Client: The target is an archaeal protein containing a TrmB transcription regulator N-terminal domain. What is its site like?

Consultant: It is mostly helical, with nonpolar and aromatic side chains bordered by charged ones and a loop. All structures and binding effects here are computed, not measured, and may be mistaken.

Client: This is the target sequence: MSAEELYEKLPSVTNLKELAKCTLGLQDVELQVYLTLLRGGRMTVRELANVIGKSRPTIQRAVKNLVNRGLALRKEGIIDRGGYYYIYEAAPPDKIKNIIKAKLEDYYQKVLQILEKEEFT

And this is the starting two-helix minibinder: SEERRERIRRFMRRPIRRAERLLRRLQRKGKGAKTRRLIALAKAFLRQLHSFQEIFENFEEEEAAE

Folding the sequences together gives this model.
């Protein structure tokens, strides 16, 4: 893969939300769920679906992906009548910032390594 | 404020230094179509790395406002 091909794949990023989606590999709905949890605190899938205006299966997939990536935490909640539900909460913003920093640094080190090899060939 | 500025300066420091060293080597060679293309790419990457420092500098301001 040439350096030009790598540069063409480099995302054109002008704002924080696009940077987060690109570096964290998030779809629009996944980022929306994260931000909703960050602003509103802990929520169930039902609550998230109502706030965001998406189906429960869509929200269920989004929270699962966020938890698998360490961007959300799942906890058990208990309701007064003896049932319980899973409750989700956003990972702290500083943790997300550190993940973004590490991914960007790794990406650019790899790109520069390729450019350095092309310099000698 | 001083701590914040230092965090922003450290952000992407390693790839910026590496890109600067590469650019200096290529400029020293100075000839040929391949060398000119690599100079252009190294400059483009440096601009983008600095752009990410600026986005990250604004990140804390946008998060506080939102």
């Amino acid at each position: 893969m040439s350096a030009e091909e790598l540069y063409e794949k480099l995302p054109s990023v002008t704002n924080l939300k696009e940077l987060a989606k690109c570096t964290l590999g998030l779809q629009d709905v996944e980022l929306q769920v994260y931000l909703t949890l960050l602003r509103g605190g802990r929520m169930t899938v039902r609550e998230l679906a109502n706030v965001i205006g998406k189906s429960r299966p869509t929200i269920q997939r989004a929270v699962k992906n966020l938890v698998n990536r360490g961007l959300a935490l799942r906890k058990e909640g208990i309701i007064d009548r003896g049932g319980y539900y899973y409750i989700y909460e956003a990972a702290p913003p500083d943790k997300i910032k550190n993940i973004i920093k590490a991914k960007l640094e790794d990406y650019y080190q790899k790109v520069l390594q390729i450019l350095e090899k092309e310099e000698f060939t | 404020s001083e701590e914040r500025r230092e965090r922003i300066r450290r952000f992407m420091r390693r790839p910026i230094r590496r890109a600067e060293r590469l650019l200096r080597r290529l400029q020293r060679k100075g000839k040929g179509a391949k060398t000119r293309r690599l100079i252009a790419l190294a400059k483009a990457f440096l601009r983008q790395l600095h752009s990410f420092q600026e986005i990250f500098e604004n990140f804390e301001e946008e998060e506080a406002a939102e």

Each candidate mutates the parent sequence, meaning the best binder so far. Binder Leu26 touches target Glu119, and binder Gln48 touches target Leu10. Does Leu26 to His with Gln48 to Ile weaken or strengthen binding?

Consultant: It greatly weakens predicted binding, so the parent sequence stays. No reliable bound arrangement emerges, which leaves no contacts to explain the loss.

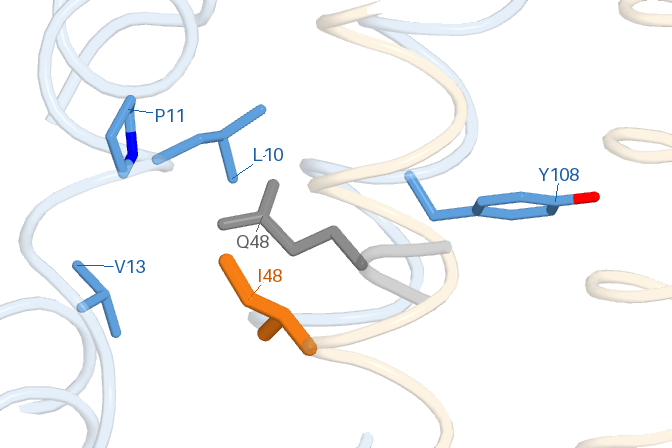
Gln48 to Ile, with the old side chain gray, the new one orange, and target Leu10, Pro11, Val13 and Tyr108 blue. In every panel, a dashed line is a polar contact in that particular model; only those that persist from model to model count as bonds in the text.

Client: Binder Leu41 lies against target Ala3, Glu4, Tyr7 and Leu115, and binder Phe56 against target Lys101. Does Leu41 to Phe with Phe56 to Met make a better binder?

Consultant: No, it is predicted to be on par, and neither is kept. Phe41 touches only target Ala3 and Tyr7, while Met56 retains target Lys101. Both remain nonpolar, which may explain the tolerance.

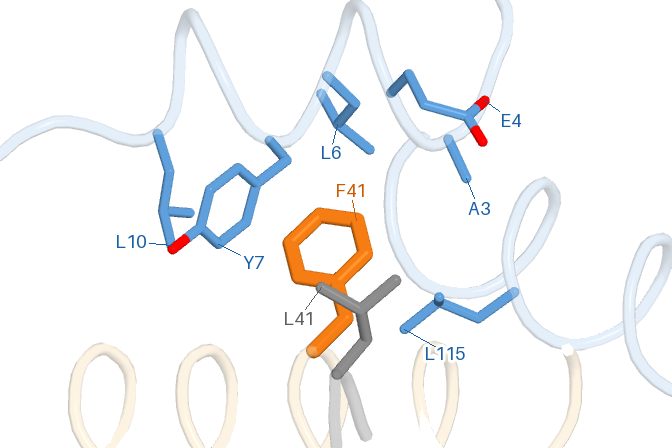
Leu41 to Phe beside target Ala3, Glu4, Tyr7 and Leu115.

Client: Binder Phe59 meets target Leu16 and Lys97. Would Phe59 to Leu be a stronger or weaker candidate?

Consultant: Neither; it seems equivalent in the predictions and is set aside. Leucine keeps only target Leu16, suggesting the ring is dispensable in this parent sequence.

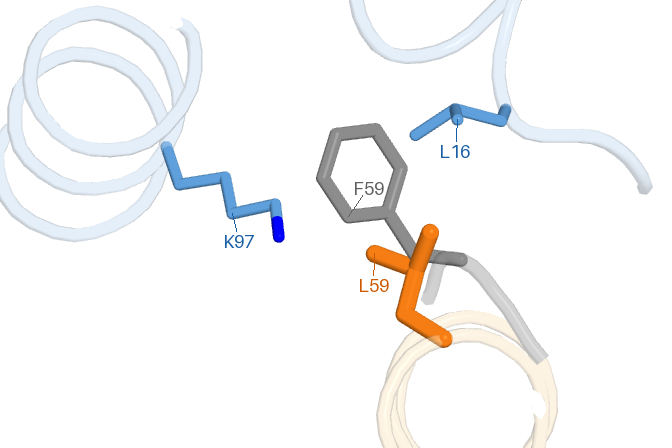
Phe59 to Leu with target Leu16 and Lys97.

Client: Binder Phe56 touches target Lys101, and binder Glu63 forms a salt bridge with target Lys97. With Phe56 to Met and Glu63 to Leu, does it bind less or more avidly?

Consultant: Far more avidly, by prediction, and this becomes the parent sequence. Met56 reaches target Leu19, Ile100 and Lys101, while Leu63 nestles among target Leu16, Leu35, Leu38 and Pro93. Burying nonpolar surface probably outweighs the lost salt bridge. Met56 appears earlier in a neutral pair, which hints at Leu63 without isolating it.

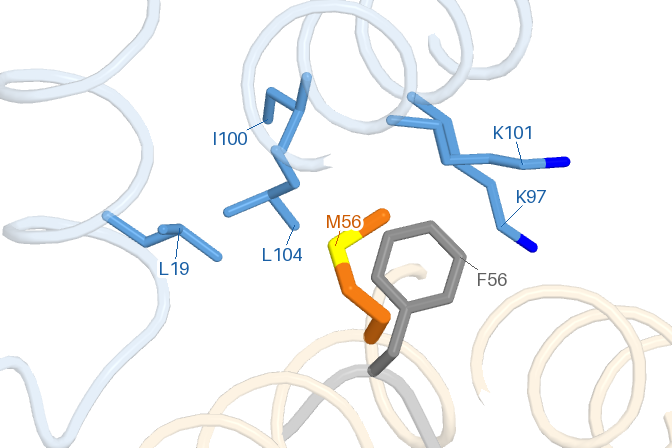
Phe56 to Met among target Leu19, Ile100 and Lys101.

Client: Binder Pro15 rests on target Tyr108, and binder Glu62 touches target Leu16 and hydrogen-bonds to its backbone. Pick the word for binding after Pro15 to Gln with Glu62 to Asn: stronger or weaker?

Consultant: Weaker, by a large predicted margin, so both are dropped. Gln15 only grazes target Leu112, and Asn62 touches target Leu16 without the hydrogen bond. Losing either that bond or proline's fit against the aromatic ring could be costly.

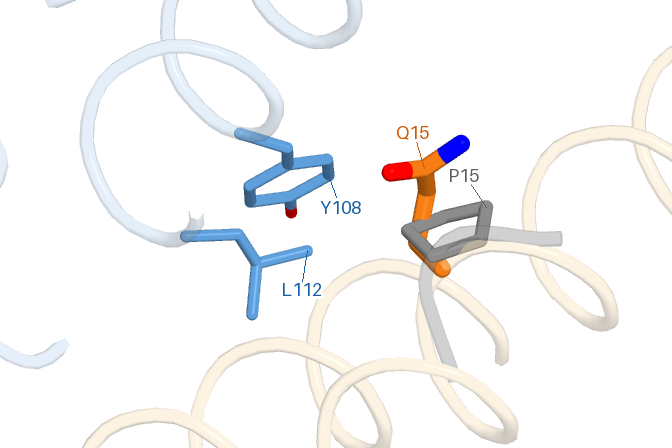
Pro15 to Gln near target Tyr108 and Leu112.

Client: Binder Leu41 contacts target Ala3, Tyr7 and Leu115. Binder Gln48 touches target Leu10 and hydrogen-bonds to target Tyr107 and the Pro11 backbone. Does Leu41 to Trp with Gln48 to Met leave affinity intact?

Consultant: No, predicted affinity drops, and the parent sequence stands. Trp41 keeps its neighbours and adds target Glu4. Met48 stays in place but lacks glutamine's amide and both hydrogen bonds, a plausible cause, although tryptophan's bulk may contribute.

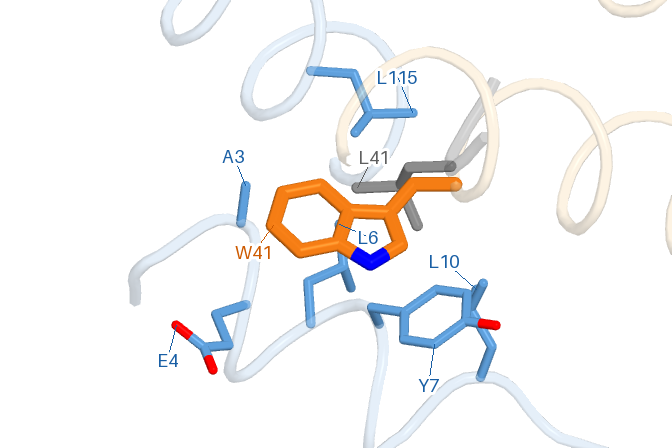
Leu41 to Trp beside target Ala3, Glu4, Tyr7 and Leu115.

Client: Binder Ile8 touches target Lys97, and binder Leu26 touches target Glu119. Does Ile8 to Trp with Leu26 to Arg weaken or strengthen binding?

Consultant: It weakens modelled binding, so neither stays. Trp8 adds target Lys101, and Arg26 shifts to target Phe120 and the Leu115 backbone. Binder Arg25 loses its salt bridge to target Glu119, so the new contacts may displace more useful ones.

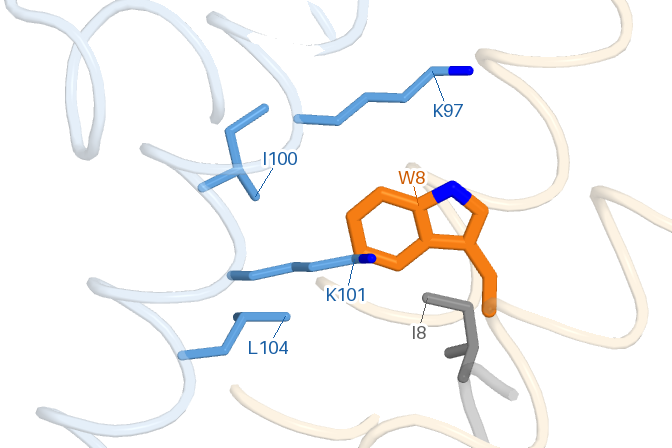
Ile8 to Trp with target Lys97 and Lys101.

Client: Binder Phe45 sits against target Tyr108, Val111 and Leu112, and binder Phe59 against target Leu16, Pro93, Ile96 and Lys97. Does Phe45 to Trp with Phe59 to Trp make a better binder?

Consultant: No, it is predicted to be much poorer and is discarded. Trp45 spreads to target Leu10, Tyr107 and Leu115, and Trp59 trades target Pro93 for Ile100. Binder Gln48 loses its hydrogen bonds to target Pro11 and Tyr107, gaining one to Val13, so the larger rings may crowd the interface.

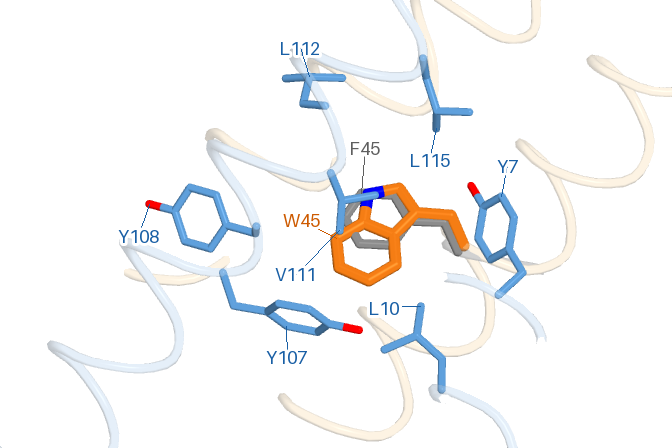
Phe45 to Trp among target Leu10, Tyr107, Tyr108 and Val111.

Client: Binder Met12 brushes target Tyr108, and binder Lys29 hydrogen-bonds to the backbone of target Glu119. Would Met12 to Phe with Lys29 to Asn be a stronger or weaker candidate?

Consultant: Neither; computed binding seems equivalent, and the parent sequence stays. Phe12 settles onto target Tyr108, while Asn29 has no lasting partner. A gain and a loss may cancel.

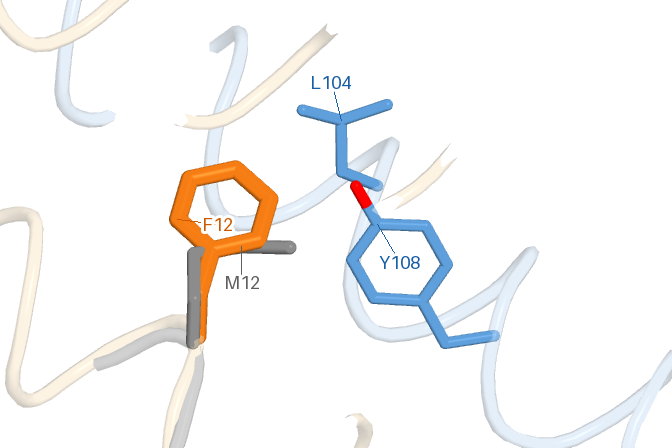
Met12 to Phe near target Leu104 and Tyr108.

Client: Binder Leu22 touches target Leu115 and Glu119, and binder Phe52 touches target Val13, Leu19, Leu104 and Tyr107. With Leu22 to Ile and Phe52 to His, does it bind less or more avidly?

Consultant: More avidly, the predictions say, and both join the parent sequence. Ile22 meets target Leu115 and Glu116. His52 keeps target Leu19 and Leu104 and hydrogen-bonds to Tyr108. A ring with polar nitrogens may suit a nonpolar pocket edged by tyrosine, but neither mutation is tested alone.

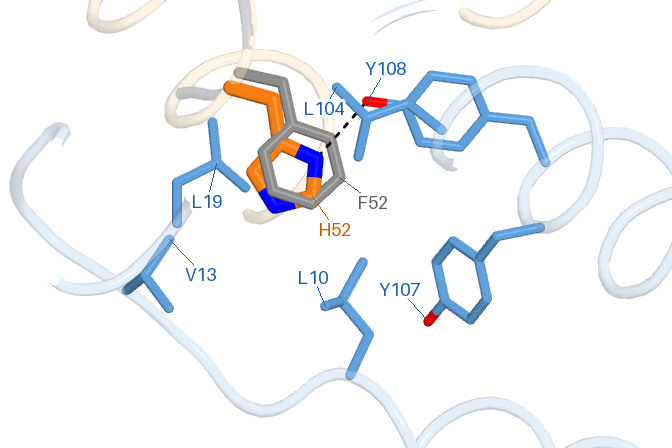
Phe52 to His among target Leu19, Leu104 and Tyr108.

Client: Binder Glu62 still touches target Leu16 and bonds to its backbone. Which word fits binding after Glu62 to Lys: stronger or weaker?

Consultant: Neither; it is predicted to be about equal, so glutamate stays. Lysine touches target Leu16 without the hydrogen bond. That bond thus looks dispensable, which points toward Pro15 to Gln in the earlier loss.

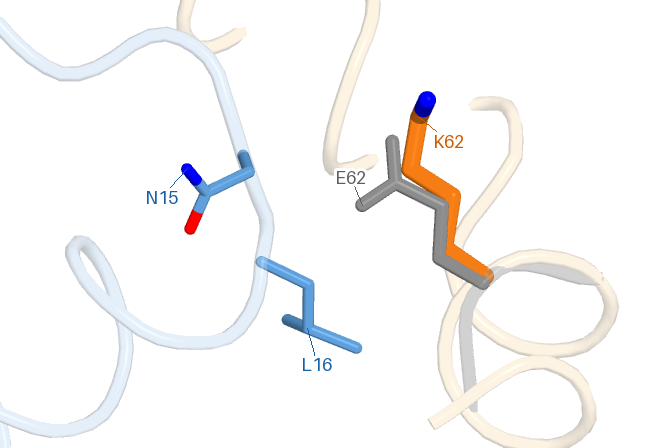
Glu62 to Lys beside target Asn15 and Leu16.

Client: Binder Leu26 contacts target Glu119, and binder Met56 contacts target Leu19 and Ile100. Does Leu26 to Asp with Met56 to Tyr leave affinity intact?

Consultant: No, predicted affinity drops sharply, and both are rejected. The complex is too uncertain to read contacts from. Aspartate might repel the target's nearby glutamates, or tyrosine might not fit where flexible methionine does.

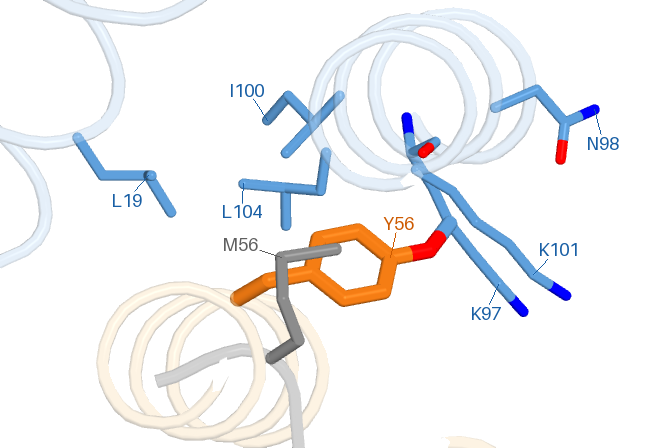
Met56 to Tyr with target Leu19, Ile100 and Lys101.

Client: Binder Leu26 again starts on target Glu119, while binder Ala65 has no consistent contact. Does Leu26 to Phe with Ala65 to Thr weaken or strengthen binding?

Consultant: It weakens computed binding, so neither is kept. Phe26 moves to target Leu115, Glu118 and Phe120, and Thr65 skims target Arg39. Binder Arg25 swaps its salt bridge with target Glu119 for backbone hydrogen bonds, possibly a poor exchange.

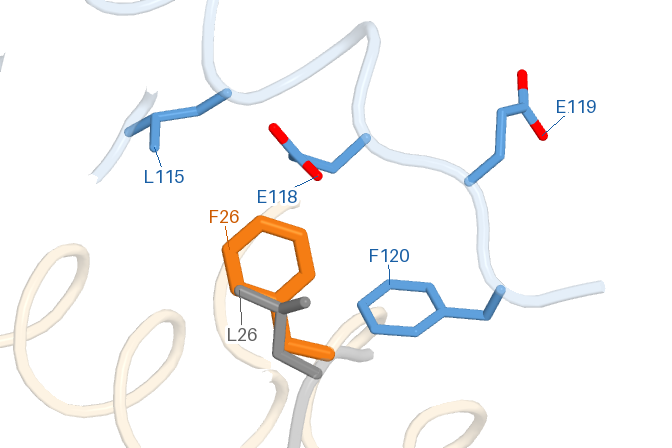
Leu26 to Phe near target Leu115, Glu118, Glu119 and Phe120.

Client: Binder Ile55 covers target Val13 through Leu16, plus Leu19. Binder Leu63 meets target Leu16, Leu35, Leu38 and Pro93. Does Ile55 to Ser with Leu63 to Trp make a better binder?

Consultant: No, it is expected to be poorer, and the parent sequence stands. Ser55 hardly reaches the loop, while Trp63 leaves target Leu16 and adds Tyr34, Ile96 and Lys97. Uncovering the loop may cost more than the large ring returns.

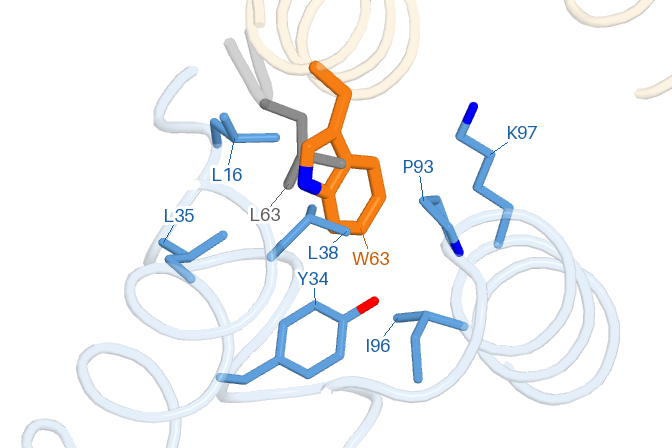
Leu63 to Trp among target Tyr34, Leu35, Leu38 and Pro93.

Client: Binder Leu41 touches target Ala3, Glu4, Tyr7 and Leu115, and binder Phe45 touches target Tyr107, Tyr108, Val111 and Leu112. Would Leu41 to Ala with Phe45 to Met be a stronger or weaker candidate?

Consultant: Neither; it seems equivalent as modelled and is not adopted. Ala41 only brushes target Glu4 and Leu115, and Met45 retains target Tyr108 and Val111. The contacts do not explain why so much trimming is tolerated.

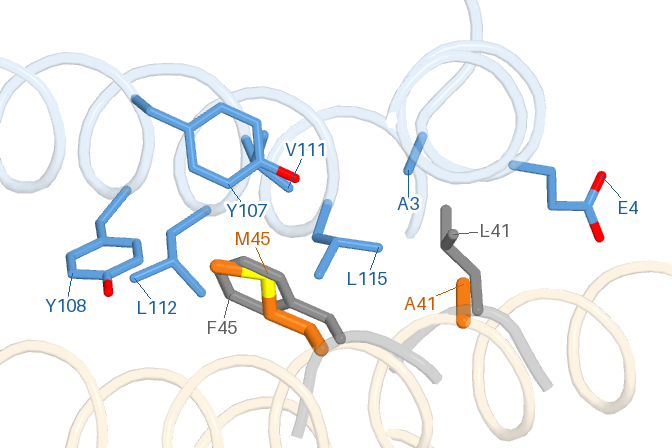
Phe45 to Met and Leu41 to Ala with target Glu4, Tyr108, Val111 and Leu115.

Client: Binder Glu66, at the chain's end, touches target Leu35. With Glu66 to Leu, does it bind less or more avidly?

Consultant: More avidly, by prediction, so it enters the parent sequence. Leu66 lies against target Lys17 and Leu35, and its backbone hydrogen-bonds to target Arg39. Leucine probably suits that leucine and the lysine's hydrocarbon stem better than a carboxylate does.

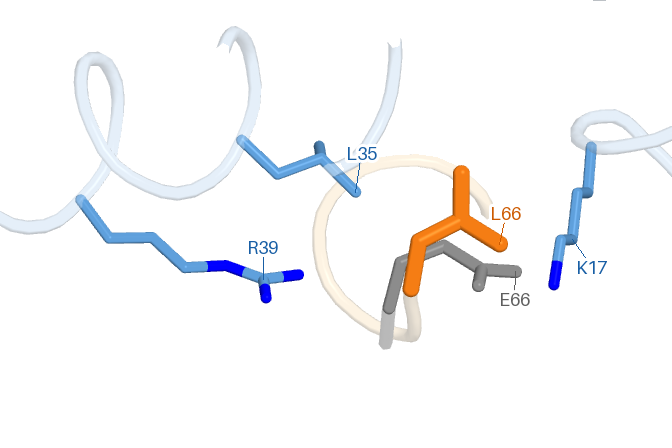
Glu66 to Leu beside target Lys17, Leu35 and Arg39.

Client: Binder Phe11 rests on target Lys101 and Glu105. Does Phe11 to Trp leave affinity intact?

Consultant: Yes, predicted affinity is intact, and phenylalanine stays. Tryptophan adds target Leu104 and a hydrogen bond to Glu105, which may merely replace bonds to water.

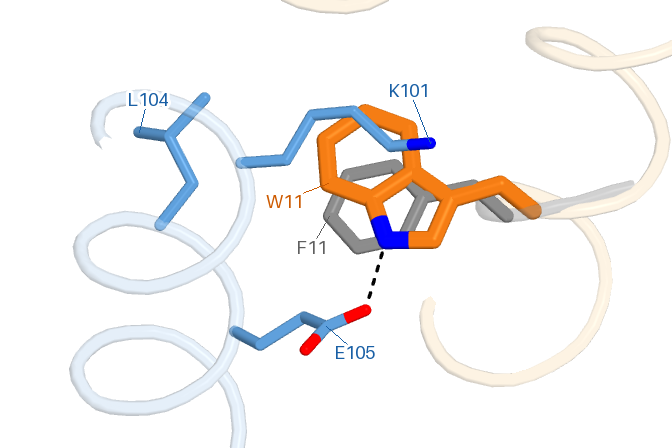
Phe11 to Trp with target Lys101, Leu104 and Glu105.

Client: Binder Phe11 has those same partners, and binder Ile55 still covers target Val13 through Leu16, plus Leu19. Does Phe11 to Ile with Ile55 to Asp weaken or strengthen binding?

Consultant: It greatly weakens predicted binding, and both are dropped. Ile11 keeps only target Lys101, and Asp55 just grazes target Asn15 and Leu16. As with serine, lost nonpolar cover at binder position 55 is a likely cost, though losing the ring at 11 may add to it.

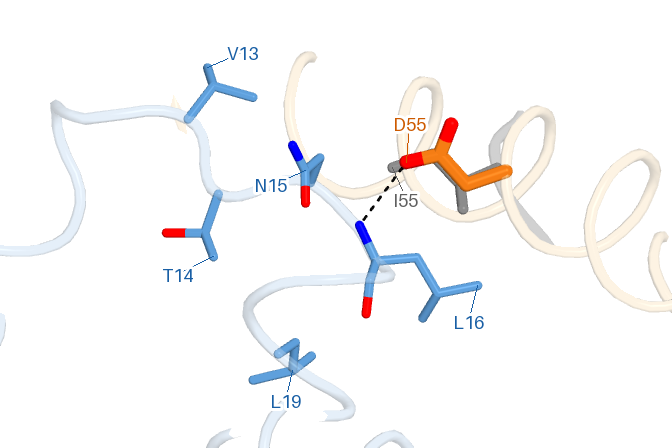
Ile55 to Asp near target Val13, Asn15, Leu16 and Leu19.

Client: Which candidate is best overall?

Consultant: The one combining Leu22 to Ile, Phe52 to His, Phe56 to Met, Glu63 to Leu and Glu66 to Leu. It is predicted to bind far better than the start, with a confidently modelled interface: SEERRERIRRFMRRPIRRAERILRRLQRKGKGAKTRRLIALAKAFLRQLHSHQEIMENFEEELAAL

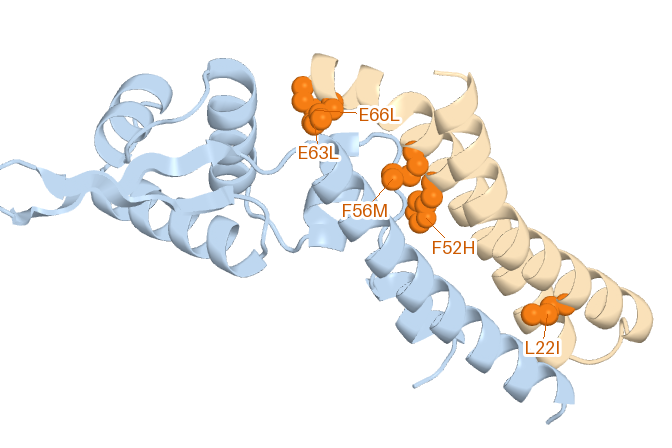
The whole final complex, with the target pale blue, the binder pale orange, and side chains that differ from the start as orange spheres.

Client: What does this target want from a binder?

Consultant: The predictions favor medium-sized nonpolar side chains toward the binder's end: Ile55 over the target's loop, Met56 against target Leu19 and Ile100, and leucines at 63 and 66 around target Leu35 and Leu38. Centrally, they favor binder Pro15 against target Tyr108, with binder Gln48 and His52 hydrogen-bonding to target Tyr107 and Tyr108. At the acidic edge, they favor binder Leu26 and the salt bridge from binder Arg25 to target Glu119.

Binder positions 41, 45, 59 and 62 tolerate some change. The predictions disfavor polar residues at 55, replacing Pro15, Leu26 or Gln48, and tryptophans at both 45 and 59, although these warnings all rest on paired mutations. Extra bulk often adds contacts without improving predicted binding.